# Mutating a minibinder against the HyCI endopeptidase

The target is the hydrogenase 3 maturation endopeptidase HyCI from Planctomycetota.

Target sequence: MGADLQLLESLARWRGSNAVILGIGSTLKGDDAAGLLVCEYLSGKVPARVIDAGTVPENYIGPIRDASPEVLFIVDAVDFGGYPGQIRVFAPEQIHRLAFSTHALSLHLSLDLIRRERKLEAYVIGIQAARTKLGDGVSSPVRKAVETLVDTLTGLLQPNQRQ

Starting binder, 70 residues: DELSEEEEEAKVQEIVRVVQKTLSSFPKITDKDVDEAFEPLMEYFPSRQSRRLLRRAQRRIRRWLRRRQR

The two are predicted to dock like this:
Amino acid sequence: MGADLQLLESLARWRGSNAVILGIGSTLKGDDAAGLLVCEYLSGKVPARVIDAGTVPENYIGPIRDASPEVLFIVDAVDFGGYPGQIRVFAPEQIHRLAFSTHALSLHLSLDLIRRERKLEAYVIGIQAARTKLGDGVSSPVRKAVETLVDTLTGLLQPNQRQ
Amino acid sequence: DELSEEEEEAKVQEIVRVVQKTLSSFPKITDKDVDEAFEPLMEYFPSRQSRRLLRRAQRRIRRWLRRRQR
């Protein structure tokens, strides 16, 4: 089973779209840095707007709206019961499964409210965290997941890769 | 219980603060819209603690919206 191929397949309809990438997390708490690392490594490699929101994604709701994206990809370290470093995409109808994540719930609820007035597709790309204690480094499985996701998004958002 | 009362209150305050900030930019969103956004969450996370947290946040947001609409 090709997990990278399935990830790319699940996102393929957004190839070359006007996208915003929003990273959430904290560099101080181990794997909680995953979304921010994805933003760091994507910056300058894709035409999409890449926003490192840290722990205050609410500050970027205005800028996200003003960029008028077709799709918003929210990258976040989450606990969905997967194996460490497992990547899972939560479609708009599945976003509510993340309600137990405190730094994501308020953002997702806000985005759902906005979508009632505006066209905006929003997906969460969750990376299963293994360790998040203060002072922890990023675990090896999560670091590998970050690299895989960066490669996938770089390919997805480079629409002139025809052969 | 996984959350203390202090932890639950902190989660409620975070939700309320962020949603209020969002709604400040969207003055036409009504308390009906808020109720409809919260309803799937109540079904998806049916534990007593999750529902209580969500109801507390919802009530504060609704109260704030009613005051804004006057």
């Amino acid at each position: 089973m090709g997990a990278d191929l399935q990830l790319l397949e699940s996102l393929a309809r957004w190839r070359g779209s006007n996208a915003v990438i929003l990273g959430i997390g904290s560099t101080l708490k181990g794997d909680d840095a995953a979304g921010l690392l994805v933003c760091e490594y994507l910056s300058g490699k894709v035409p999409a707007r890449v926003i490192d929101a840290g722990t205050v994604p609410e500050n970027y709701i205005g800028p996200i709206r003003d960029a008028s994206p077709e799709v918003l990809f929210i990258v976040d370290a989450v606990d969905f019961g997967g194996y460490p470093g497992q990547i899972r995409v939560f479609a708009p109808e599945q976003i509510h499964r993340l309600a137990f994540s405190t730094h994501a719930l308020s953002l997702h609820l806000s985005l759902d409210l906005i979508r009632r007035e505006r066209k905006l597709e929003a997906y969460v790309i969750g990376i299963q965290a293994a360790r998040t204690k203060l002072g922890d480094g990023v675990s090896s499985p999560v670091r590998k997941a970050v690299e895989t996701l960066v490669d996938t998004l770089t390919g997805l958002l480079q629409p002139n890769q025809r052969q | 219980d996984e959350l203390s009362e202090e932890e639950e209150e902190a989660k409620v305050q975070e939700i309320v603060r962020v949603v209020q900030k969002t709604l400040s930019s969207f003055p036409k969103i009504t308390d009906k819209d808020v109720d409809e956004a919260f309803e799937p969450l109540m079904e998806y996370f049916p534990s007593r603690q999750s529902r209580r947290l969500l109801r507390r946040a919802q009530r504060r947001i609704r109260r704030w919206l009613r005051r804004r609409q006057r």

Every structure and every effect on binding described here is a computational prediction, not a measurement.

## Step 1: A37S

The binder with A37S is a weaker predicted hit than the starting design. A37, in the binder's second helix, rests against target L113, and with serine the complex can no longer be modelled reliably. A hydroxyl probably suits that leucine less well than a plain methyl group.

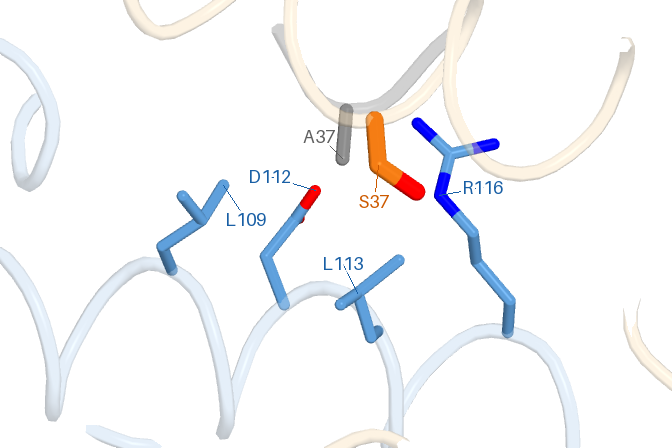
A37S laid onto the earlier pose near target L109, D112, L113 and R116, with the old side chain gray, the new one orange and target residues blue. Throughout, dashed lines are the polar contacts of just the one model drawn; the text counts only contacts that most of the models share.

## Step 2: E14N

When E14N is introduced into the starting design, predicted binding weakens. E14, in the binder's first helix, only grazes target T102, H103 and S106, yet asparagine leaves the binder's placement uncertain. Such light contacts do not explain the loss.

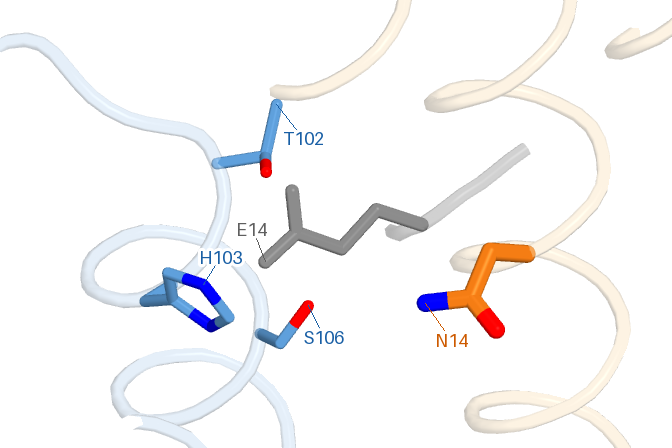
E14N beside target T102, H103 and S106.

## Step 3: E14G

According to the model, E14G leaves binding about the same, and the starting design stays. Glycine makes no lasting contact, and binder K21 loses its hydrogen bond to target N59. The glutamate thus seems dispensable here, which suggests the previous result was peculiar to asparagine.

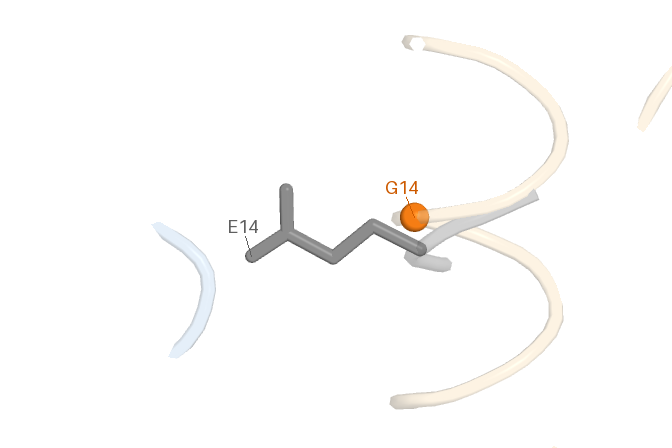
E14G with the old binder laid onto the new pose, and no target residue close enough to draw.

## Step 4: L54M

The L54M variant is expected to bind more strongly than the starting design, and is carried forward. From the binder's third helix, leucine only brushes target L105, whereas methionine settles against it. The longer, flexible side chain likely closes a hydrophobic gap. Binder K21 also trades its hydrogen bond with target N59 for contact with E58.

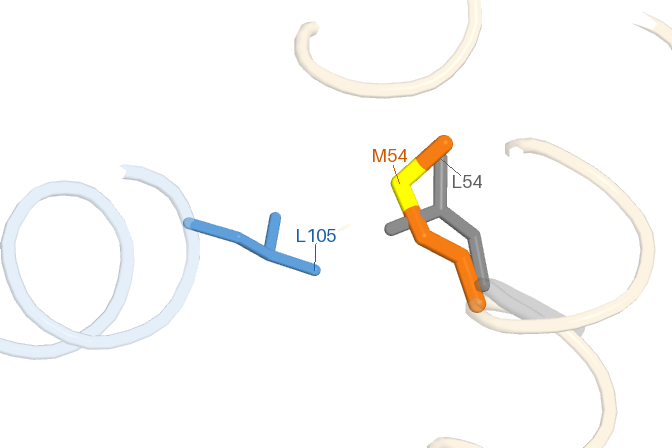
L54M next to target L105.

## Step 5: Y44N

Carrying Y44N, the binder forms a weaker predicted interaction than the best design so far. Y44, in the second helix, lies against target H96 and H108. Asparagine keeps only H96, and binder L41 loses H108 too. Hydrogen bonds gained elsewhere, to target N59 and R116, apparently cannot replace the ring's broad surface.

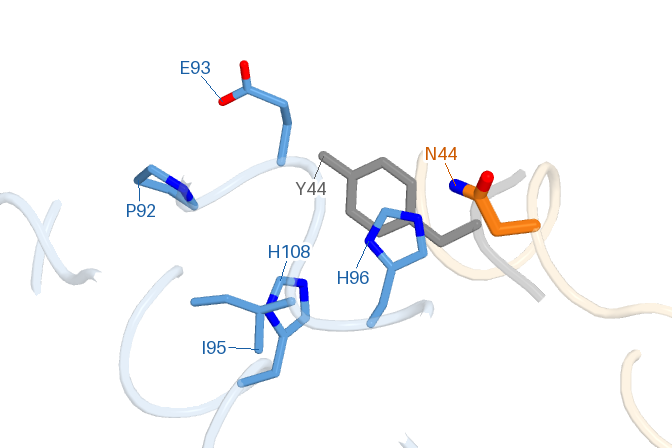
Y44N among target E93, H96 and H108.

## Step 6: I29Q

The I29Q variant is predicted to bind worse. I29, in the loop after the first helix, leans on target L113. With glutamine the binder shifts, the new side chain only skims target L105, and binder F26 leaves target I61. The isoleucine probably helps hold the loop in register.

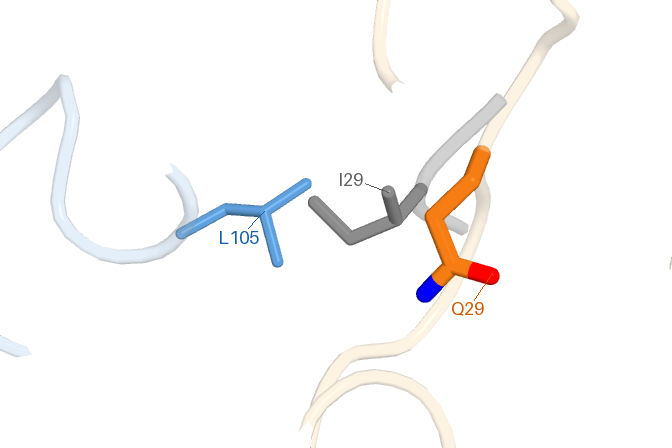
I29Q near target L105, with the old binder laid onto the new pose.

## Step 7: T22R

The binder with T22R is a far weaker predicted hit than the best design so far. T22, in the first helix, sits against target S110, and arginine yields no dependable binding mode. A long, charged side chain is probably hard to accommodate in this largely nonpolar spot.

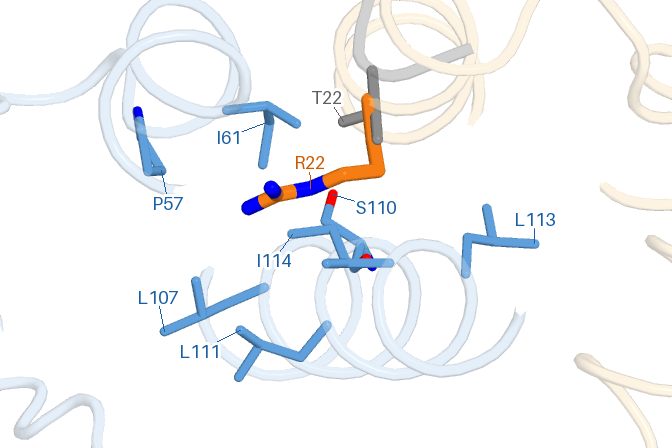
T22R laid onto the earlier pose, among target I61, S110, L113 and I114.

## Step 8: F26H/E36M

When F26H/E36M is introduced, predicted binding falls sharply. Binder F26, in the loop, covers target I61, R65 and I114, while E36, in the second helix, forms a salt bridge with target R116. The variant cannot be placed with confidence. Lost hydrophobic packing and lost charge pairing are both plausible causes, and this step cannot separate them.

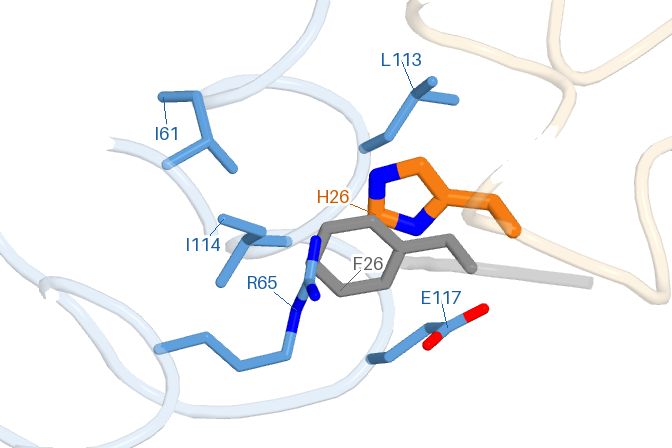
F26H beside target I61, R65, L113, I114 and E117.

## Step 9: F26N

According to the model, F26N decreases binding. The phenyl ring that spanned target I61, R65 and I114 becomes a small polar amide, and the pose is again uncertain. This mutation stands alone, so it makes the clearer case for a large nonpolar side chain here.

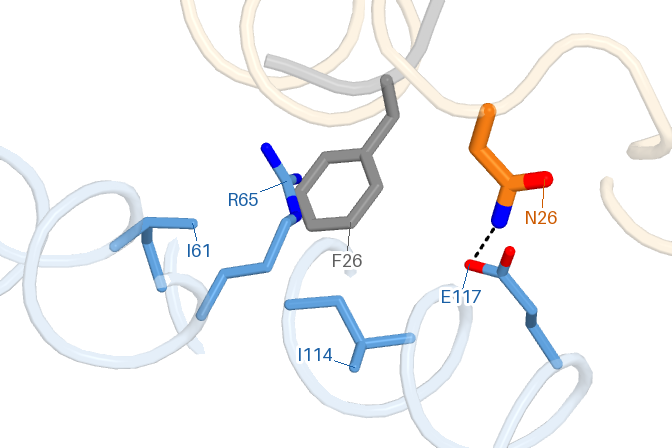
F26N near target I61, R65, I114 and E117.

## Step 10: T22E

The T22E variant is expected to bind far more weakly than the best design so far. The threonine's contact with target S110 again gives way to an ill-defined complex. Since both charges fare badly, the likely problem is burying a long, charged group of either sign.

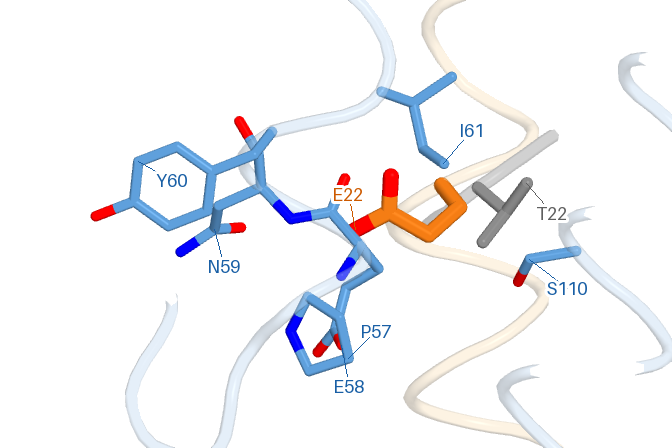
T22E laid onto the earlier pose, near target E58, Y60, I61 and S110.

## Step 11: S25A

Carrying S25A, the binder forms a stronger predicted interaction, and the mutation joins L54M. At the end of the first helix, alanine keeps the backbone hydrogen bond to target R65 and adds contact with target I61. A methyl group probably suits the isoleucine better, and alanine also favors a helix more than serine does.

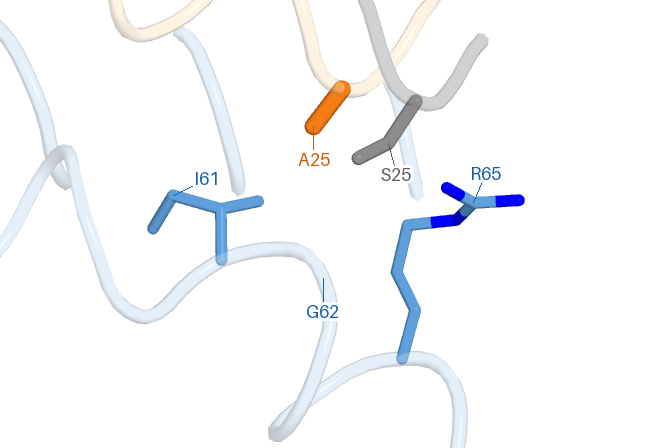
S25A beside target I61, G62 and R65.

## Step 12: R63P/R70Q

The R63P/R70Q variant is predicted to bind better, and both mutations are kept. Neither binder position, 63 in the third helix or 70 at the C-terminus, holds a contact with the target before or after. Elsewhere, binder I15 gains target F100, and F45 gains H96 and A104. The effect looks indirect, and neither mutation can be credited alone.

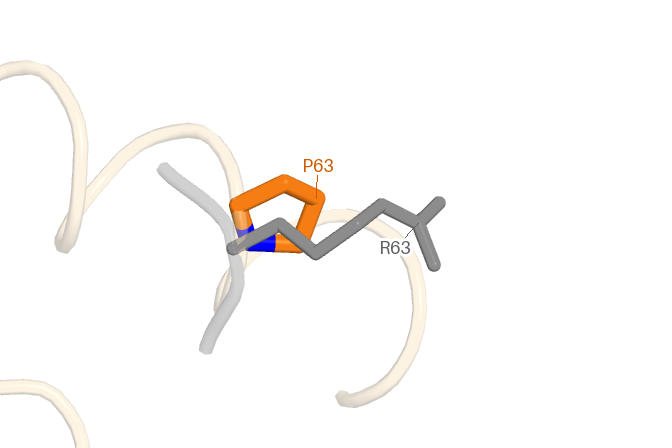
R63P, with no target residue close enough to draw.

## Step 13: P40K

The binder with P40K is a comparable predicted hit to the best design so far, and is not adopted. P40, in the second helix, makes no steady contact. Lysine forms a salt bridge with target D112 but also approaches the positive R116, so attraction and repulsion may cancel.

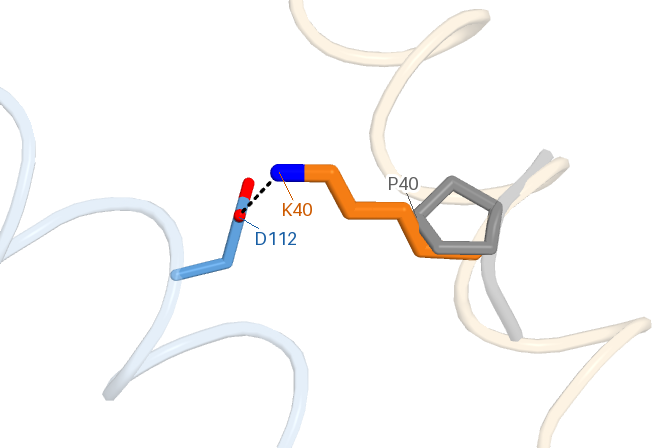
P40K next to target D112.

## Step 14: T22N

When T22N is introduced, predicted binding weakens. In the best design so far, T22 hydrogen-bonds to target S106 and touches L109 and S110. Asparagine instead bonds to S110 and the E58 backbone and meets I61, giving up S106 and L109. Neighbors rearrange too, with binder E14 losing target T102 and I15 losing F100. The new hydrogen bonds may not repay the cost of burying an amide.

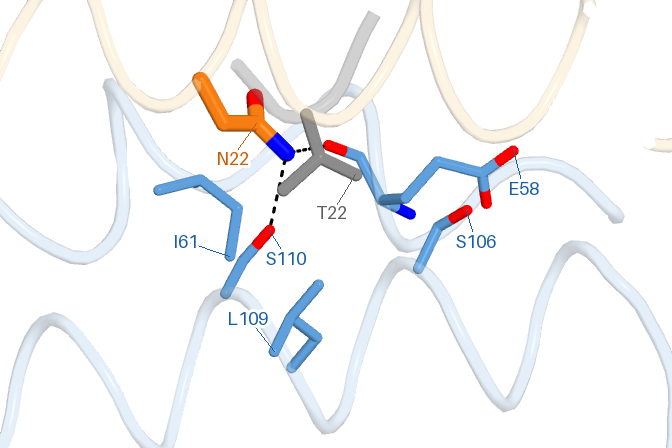
T22N among target E58, I61, S106, L109 and S110.

## Step 15: A25L

According to the model, A25L decreases binding. Leucine keeps the alanine's contact with target I61 and its backbone bond to R65, and adds packing against R65. Despite some gains elsewhere, binder E14, I15 and K21 lose packing with target T102, F100 and E58, respectively. The extra bulk may nudge the first helix out of its seat.

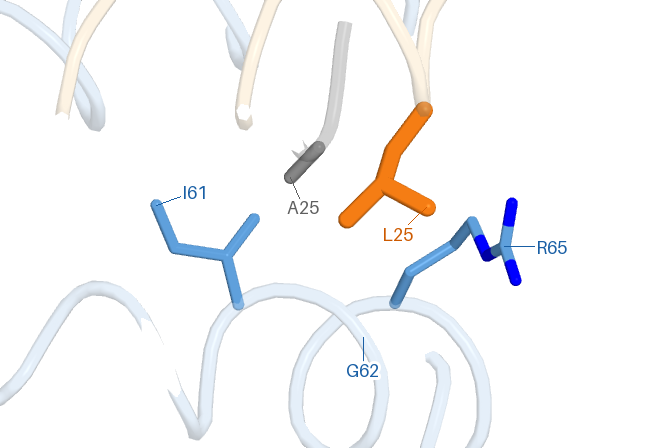
A25L beside target I61, G62 and R65.

## Step 16: T22I

The T22I variant is expected to bind more strongly than the best design so far, and replaces it. Isoleucine gives up the hydrogen bond to target S106 and the contact with S110, and nestles against E58, S106 and L109. Binder F26 gains target E117, while A25 loses I61. Isoleucine is branched like threonine but wholly nonpolar, so this site appears to reward hydrophobic fit over hydrogen bonding.

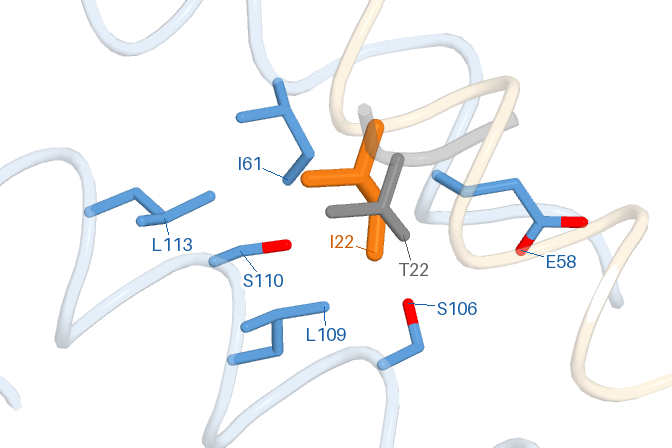
T22I among target E58, I61, S106, L109, S110 and L113.

## Step 17: K21A/P40K

Carrying K21A/P40K, the binder forms a predicted interaction that roughly matches the best design so far, and neither mutation is kept. In the first helix, A21 retains the lysine's contact with target E58 but loses N59. K40 again pairs with target D112 close to R116, and binder I15 picks up target L105. As P40K alone was neutral earlier, the K21 side chain probably contributes little.

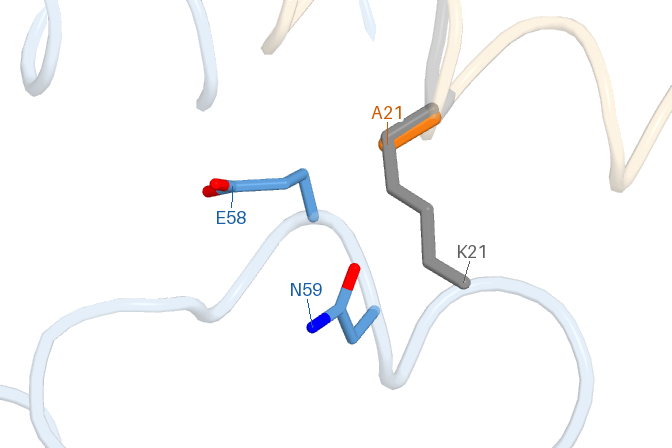
K21A near target E58 and N59.

## What this target wants from a binder

The best design overall carries T22I/S25A/L54M/R63P/R70Q. It is predicted to bind far better than the start, with a confidently modelled interface.

Final sequence: DELSEEEEEAKVQEIVRVVQKILSAFPKITDKDVDEAFEPLMEYFPSRQSRRLMRRAQRRIRPWLRRRQQ

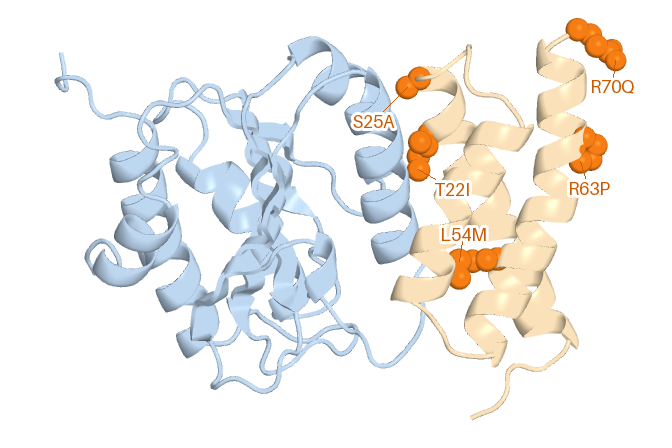
The final complex, with the target pale blue, the binder pale orange and the side chains that differ from the start as orange spheres.

The predictions favor nonpolar coverage of the target's helical face around I61, L109, L113 and I114. On the binder, that means isoleucine at 22 alongside V18 and V19, a small alanine at 25, phenylalanine at 26, isoleucine at 29, and alanine rather than serine at 37.

A second patch centers on target F100, L105 and H108. Here the predictions favor methionine at binder position 54 and tyrosine over asparagine at 44, with I15, L41, F45 and L53 adding further packing.

Salt bridges flank these patches, from binder R17 to target E58 and from binder D33 and E36 to target R116, though none is tested alone. Adding one to target D112 brings no predicted gain, and the benefit of R63P/R70Q has no direct contact to explain it.

Above all, the predictions argue against charge at binder position 22. They also disfavor asparagine at 14, 22, 26 and 44, glutamine at 29, and a side chain as bulky as leucine at 25.